The target is the FAD-binding PCMH-type domain of Delta(24)-sterol reductase from Arabidopsis thaliana.

Target sequence: MWSESKSFEKRQKEHDENVKKVIKRLKGRDASKDGLVCTARKPWIAVGMRNVDYKRARHFEVDLGEFRNILEINKEKMTARVEPLVNMGQISRATVPMNLSLAVVAELDDLTVGGLINGYGIEGSSHIYGLFADTVEAYEIVLAGGELVRATRDNEYSDLYYAIPWSQGTLGLLVAAEIRLIKV

Starting minibinder sequence: MEEFIIEFPIIDDNGNDVVVVITVRVYDTSERGRRLIAMLRIIRRFAEQGMLLDPALAARMLLRALRYYARRSPLIFFSWRVPPRRRHN

Structure prediction before any mutation:
Amino acid sequence: MWSESKSFEKRQKEHDENVKKVIKRLKGRDASKDGLVCTARKPWIAVGMRNVDYKRARHFEVDLGEFRNILEINKEKMTARVEPLVNMGQISRATVPMNLSLAVVAELDDLTVGGLINGYGIEGSSHIYGLFADTVEAYEIVLAGGELVRATRDNEYSDLYYAIPWSQGTLGLLVAAEIRLIKV
Amino acid sequence: MEEFIIEFPIIDDNGNDVVVVITVRVYDTSERGRRLIAMLRIIRRFAEQGMLLDPALAARMLLRALRYYARRSPLIFFSWRVPPRRRHN
């Protein structure tokens, strides 16, 4: 299904264009005038993170709605590189025909990669969120100043890597993640 | 021991500027303590440089993380306060 598709190249091109839009949007922001950055267009993505104080704040929306593609399935690294709105069902449908699966599979097909990553701190007692975070090999994040960085356990952004699960998106906007696969 | 004092500028319900101050002392030298220190360094830096996308949320989530860590280690201490407003700031 995925082995020779030119859709990988098209998806990567679309990803790069969408990231450029996010970067441009953030670089045009004046934090003193434009308010708090948010991504929620649909209440279910953001409901658990809001409270009364958050609802009163001015918001600067950055639309991540187009970040729905599996960008790469890499058998050499045994990883899938996915955008934040990719859900568990979408990954399974792409990997199972290749005899691959996520190392940790959430039971809800509709749960997104971004939801699992950003829900970690709220769902701190949930084993599935902690186990899923252990399988993330890299986060790709656009910082407040518009810089795109890749954070791993052992690169120059390792402090950021360990902080992201607790941050609820306050350290940057997730645009991709690399997640461990296993043979099945 | 490593100590962190991190200031989070927030707008309260009445529209007033306030600062939440979180103080953390980490005596834990294990891998758990080292990971917490790494997280605290990045959050302190982002707070100081105005890089937090939502400082109020970041402060709340840091406090949640600190409760998690302090329940697992007797060598991690934290507190928070909201100082009175000052004429100069």

All structures and binding outcomes here are computed rather than measured.

Q: Does M39->I weaken the binder's predicted interaction with the target?

A: No, the predicted interaction tightens. In binder helix 1, methionine rests against the target's A163 and W166, while isoleucine meets Y162 and A163. The shorter, branched side chain may fit this patch more snugly. I39 carries forward.

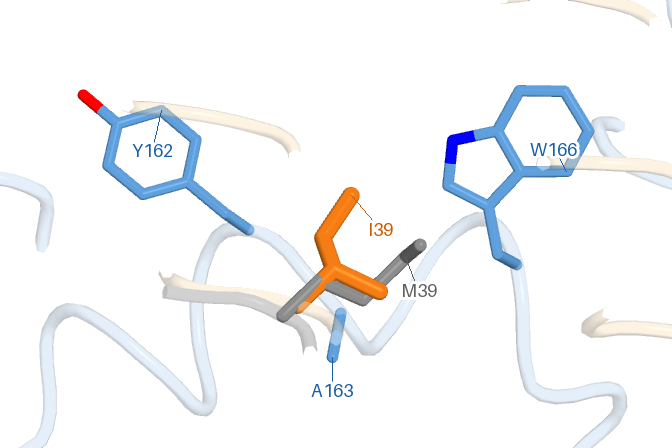
M39->I, with the old side chain gray, the new one orange, and target Y162, A163 and W166 blue. Dashes in these pictures mark polar contacts in a single prediction; the discussion ignores those that don't recur across predictions.

Q: Before I order L53->V, is it expected to hurt binding?

A: Yes, predicted binding suffers badly. This binder loop leucine nestles among target V37, A144, T170, G172 and L173, with backbone hydrogen bonds to V37 and T170. The shorter valine loses A144 and the bond to V37, and the binder shifts, suggesting that leucine's reach helps hold it in place.

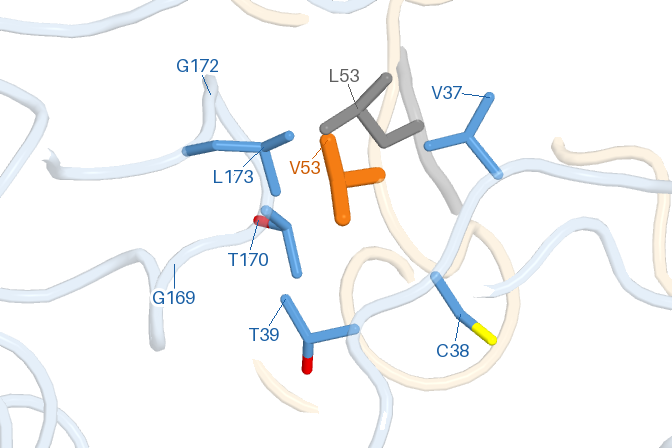
L53->V near target V37, C38, T170 and L173.

Q: A58->F: keep or toss, binding-wise?

A: Toss; modelled binding is far worse. In binder helix 2, alanine sits against target T170. With phenylalanine, no reliable binding arrangement emerges, probably because the ring has too little room.

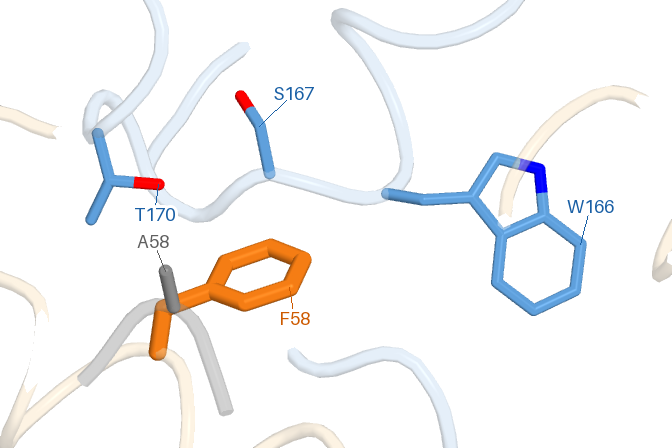
A58->F beside target W166, S167 and T170.

Q: How does the F46->K mutant fare against the best design so far?

A: It is predicted to fare much worse. The phenylalanine in binder helix 1 covers target L143 and L171, whereas the mutant cannot be placed with confidence. A charged lysine is probably a poor partner for those greasy leucines.

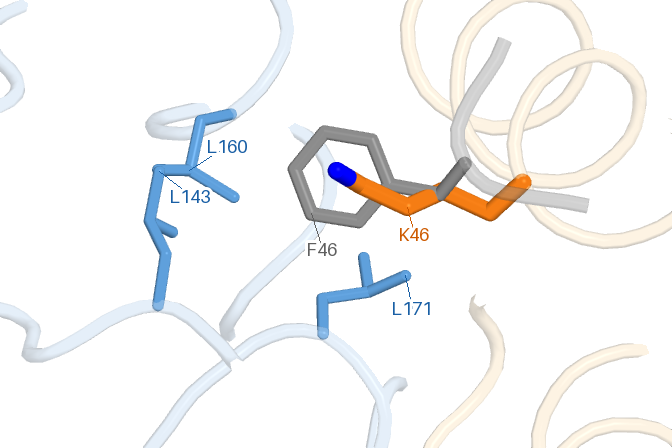
F46->K with target L143, L160 and L171.

Q: Is G15->M predicted to be affinity-enhancing, affinity-reducing or affinity-neutral?

A: Affinity-neutral, as modelled. Neither residue makes lasting contact with the target from this spot in binder strand 2, so glycine stays.

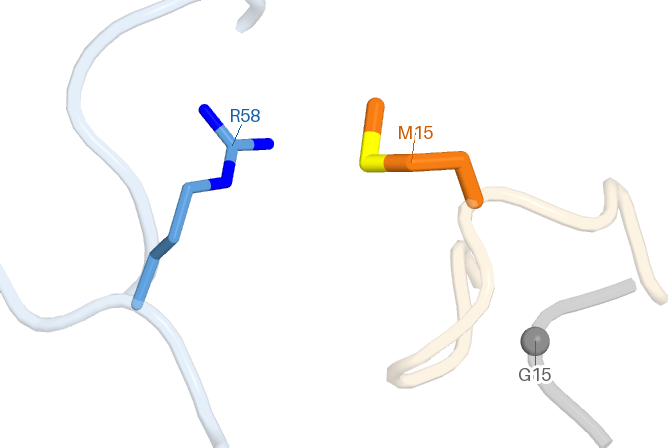
G15->M near target R58, with the old binder overlaid on the new pose.

Q: Does L52->D weaken the modelled interaction?

A: Yes, the predicted loss is large. The binder's loop leucine only grazes target T170 and L171, yet aspartate leaves no dependable pose. Such light contact doesn't explain the size of the loss, though leucine might support the loop's shape.

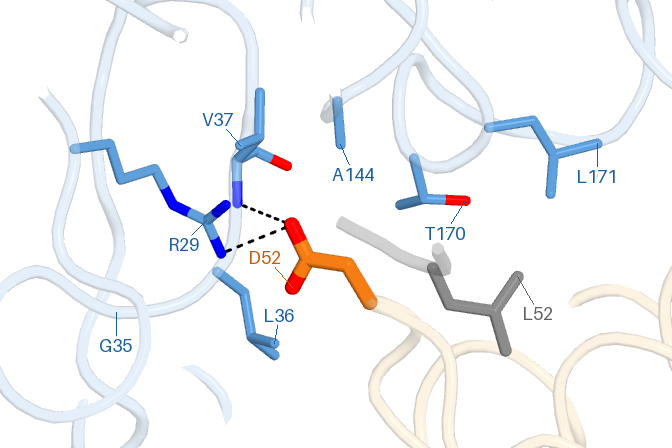
L52->D near target L36, V37, T170 and L171.

Q: Before L53->K goes on the order sheet, does it hurt predicted binding?

A: Yes, predicted binding suffers severely. Leucine's fit against target V37, A144 and L173 gives way to an uncertain placement of the whole binder. Burying a charge in this largely nonpolar pocket is likely costly.

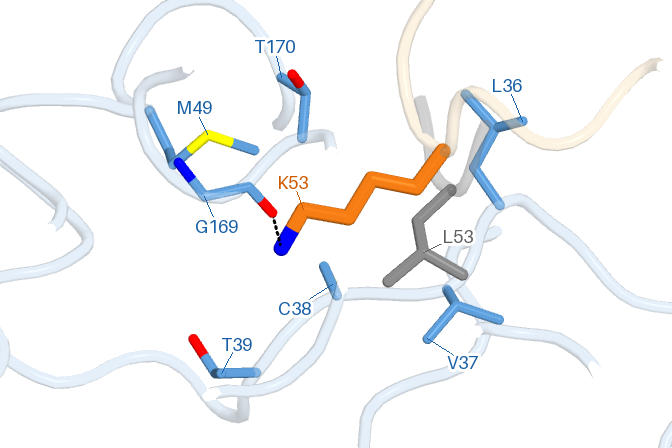
L53->K beside target L36, V37 and T170.

Q: Keep or toss G15->E?

A: Either; predicted binding is about the same. Like glycine, glutamate finds no steady partner on the target. Nearby, binder D13 gains a salt bridge to target R56, with no evident benefit. G15 remains.

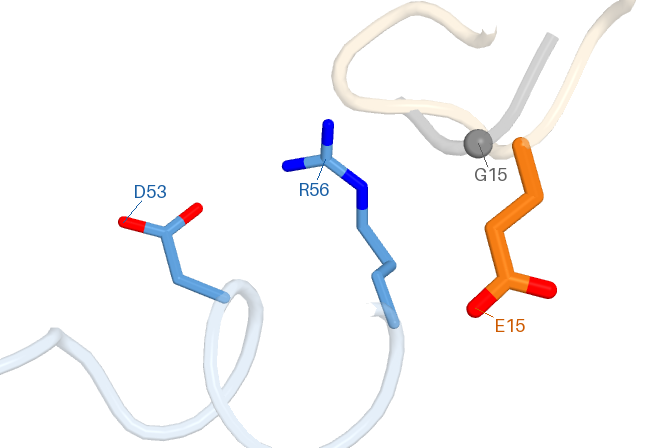
G15->E with target D53 and R56.

Q: How does L53->I compare with the best design so far?

A: It fares far worse in the prediction. Isoleucine preserves the backbone bonds to target V37 and T170 but misses L173. Binder helix 1 also loses contacts with target D159 and Y162, although binder R64 picks up target I122. Being hydrophobic is apparently not enough here: shape seems to matter too.

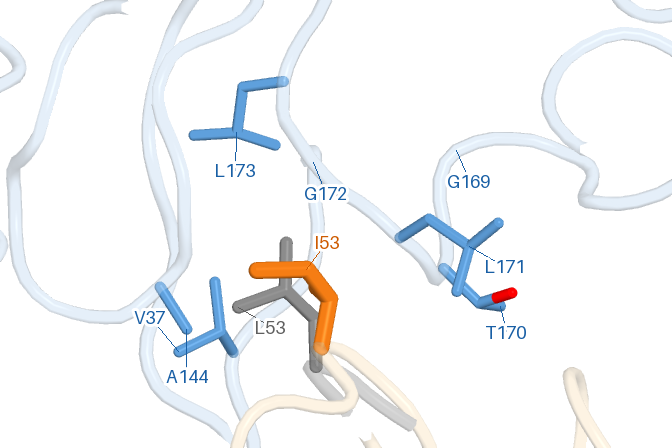
L53->I among target V37, A144, T170 and L173.

Q: Which category does L53->N fall into: affinity-enhancing, reducing or neutral?

A: Strongly affinity-reducing, by prediction. Asparagine adds a hydrogen bond to the backbone of target G169, but gives up A144, G172, L173 and the backbone bond to V37. Of the residues tried here, only leucine reaches both A144 and L173, which may explain its advantage.

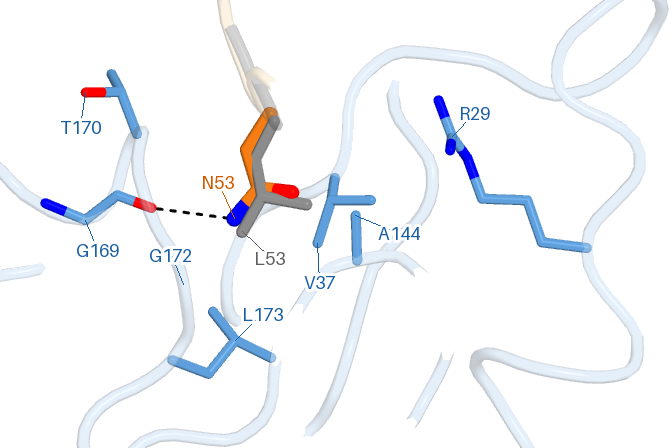
L53->N near target V37, G169 and T170.

Q: Does G15->Y loosen the binder's predicted grip?

A: Yes, the modelled interaction weakens. Tyrosine brushes target K55, where glycine has no stable contact, and that hardly explains the loss. Since methionine and glutamate are tolerated, the bulky ring may be the trouble.

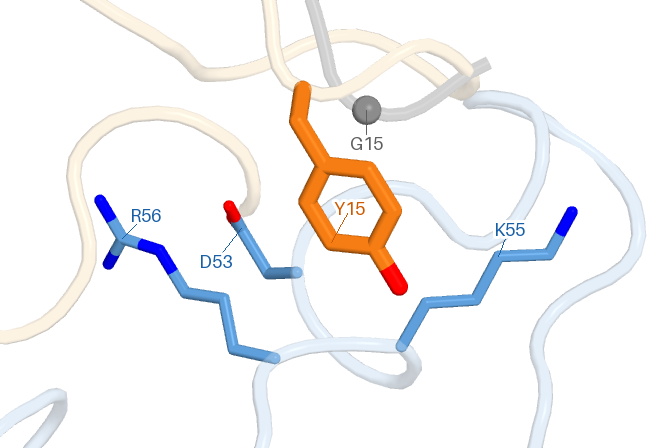
G15->Y beside target D53, K55 and R56.

Q: If I order L57->P, should I expect binding to suffer?

A: Yes, predicted binding drops sharply. Leucine in binder helix 2 lies against target Q168 and T170; proline meets L36 instead. The binder shifts, gaining polar links to target R29 while helix 1 loses contacts with Y162 and D159. Proline lacks both leucine's reach and a backbone NH, and may distort the helix.

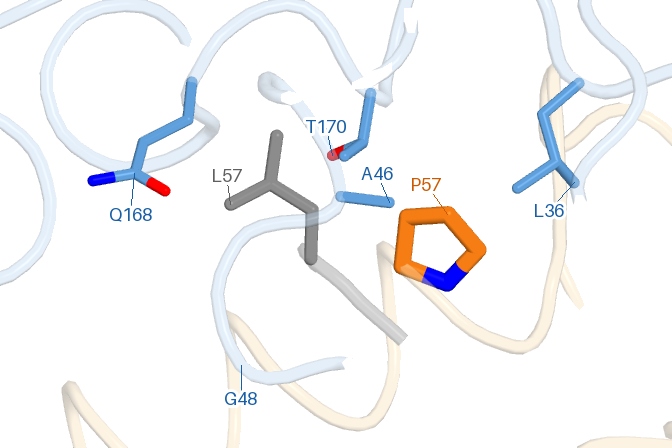
L57->P with target L36, Q168 and T170.

Q: M51->Q: keep or toss?

A: Toss; computed binding worsens. Methionine in the binder's loop leans on target L143, while glutamine only skims A144 and T170. A polar amide seems a poor substitute beside that leucine.

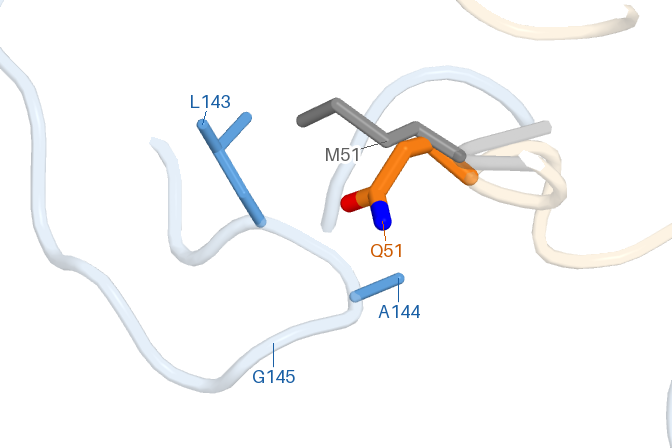
M51->Q near target L143, A144 and G145.

Q: How does the A65->Y mutant measure up to the best design so far?

A: It is predicted to fare worse. Both residues touch target W166 from binder helix 2, but with tyrosine the binder moves and its Y68 leaves W166. The added ring probably crowds its neighbour.

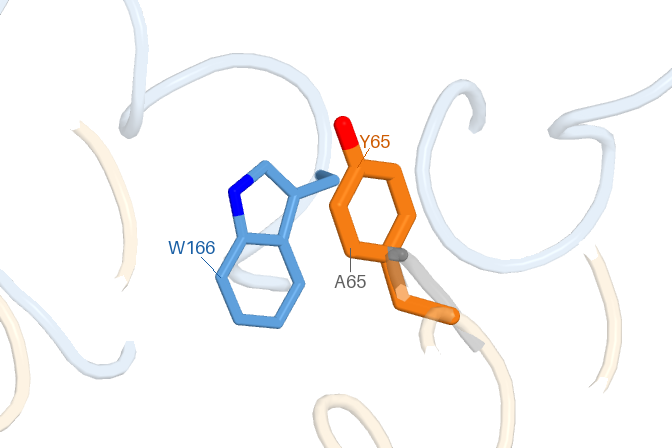
A65->Y beside target W166.

Q: How would you categorise F46->H for predicted affinity?

A: Affinity-reducing, by a wide computed margin. Histidine keeps target L171 but loses L143, and a new contact between binder R64 and target I122 doesn't compensate. Together with the lysine mutant, this suggests the patch favors a large nonpolar side chain.

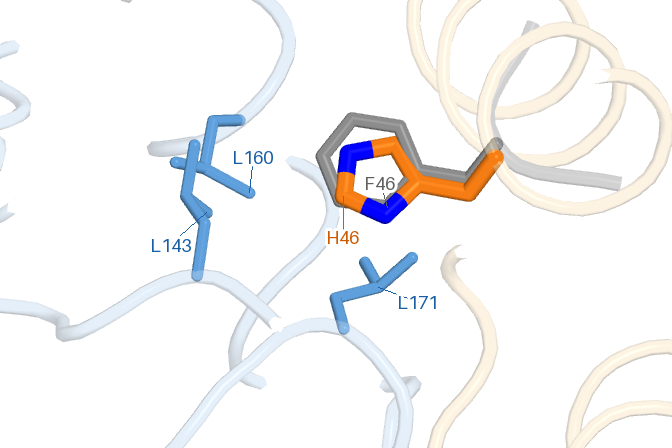
F46->H with target L143, L160 and L171.

Q: Does I42->A weaken the computed interaction?

A: No, it is predicted to tighten. Isoleucine in binder helix 1 touches target D159 and L160. Alanine keeps only D159, but binder F46 now reaches L160, so trimming this side chain may let the ring settle in. A42 joins I39 in the best design so far.

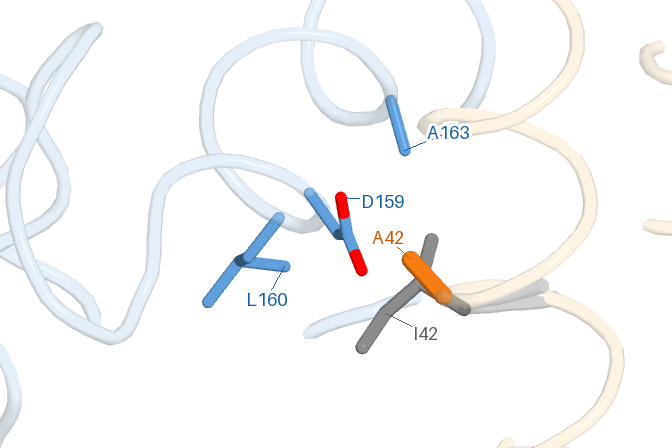
I42->A near target D159, L160 and A163.

Q: Before I add D13->W to the order, does it hurt predicted binding?

A: No, it is modelled as essentially neutral. In the best design so far, the backbone of this loop aspartate hydrogen-bonds to target R50. Tryptophan's backbone bonds to R56 instead, and the residue rests on target V52. The trade appears even, and D13 stays.

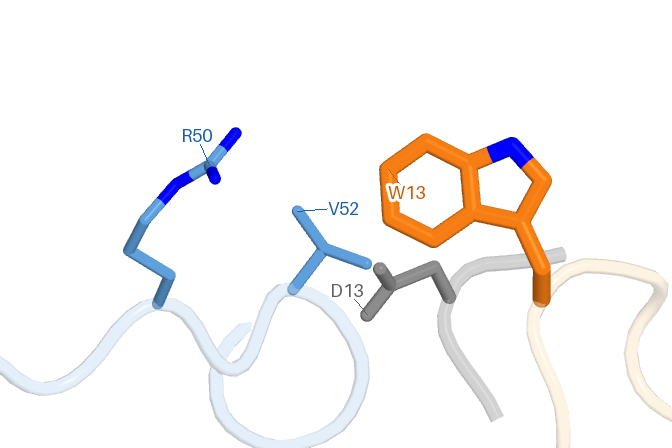
D13->W with target R50 and V52.

Q: Binding-wise, is I43->F one to keep or toss?

A: Keep; predicted binding improves. Isoleucine in binder helix 1 has no lasting target contact, whereas phenylalanine reaches A163, S167 and L171. The ring likely fills unused space, outweighing a lost contact between binder A38 and target D159. F43 carries forward.

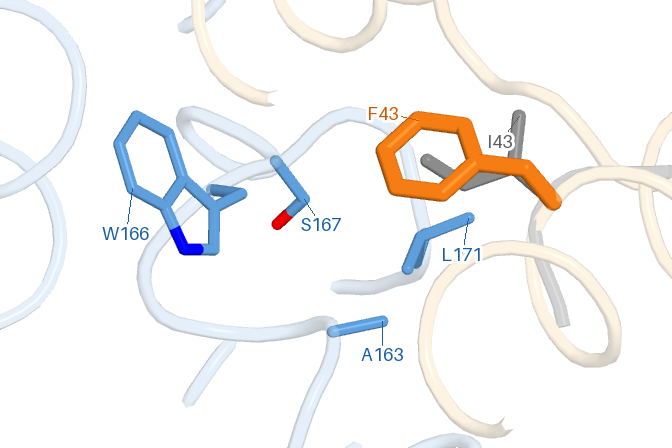
I43->F among target A163, W166, S167 and L171.

The best design overall is M39->I/I42->A/I43->F, which is predicted to bind far better than the start and has a confidently modelled interface.

Final sequence: MEEFIIEFPIIDDNGNDVVVVITVRVYDTSERGRRLIAILRAFRRFAEQGMLLDPALAARMLLRALRYYARRSPLIFFSWRVPPRRRHN

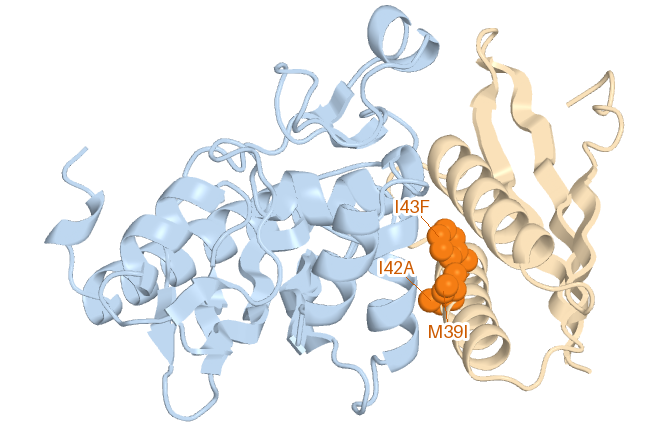
The final complex, with the target pale blue, the binder pale orange, and the M39->I/I42->A/I43->F side chains as orange spheres.

For this target, the predictions favor closely fitted nonpolar side chains on two binder helices and the loop between them. On helix 1, that means isoleucine at 39 against target Y162, A163 and W166, phenylalanines at 43 and 46 around target L171, and a small alanine at 42. In the final model, binder R35 and R45 add salt bridges to target D134 and D159, though no swap tests them.

In the loop, the predictions favor methionine at 51, leucine at 52 and especially leucine at 53, which spans target A144 and L173 and pairs its backbone with T170. On helix 2, they favor leucine at 57 and small residues at 58 and 65, facing target T170 and W166.

The swaps to avoid, by these predictions, are polar or charged residues at 46 and 51 to 53, even valine or isoleucine at 53, proline at 57, and large rings at 58 or 65. Binder positions 13 and 15 offer no predicted gain from the swaps tried, and tyrosine at 15 is unfavorable.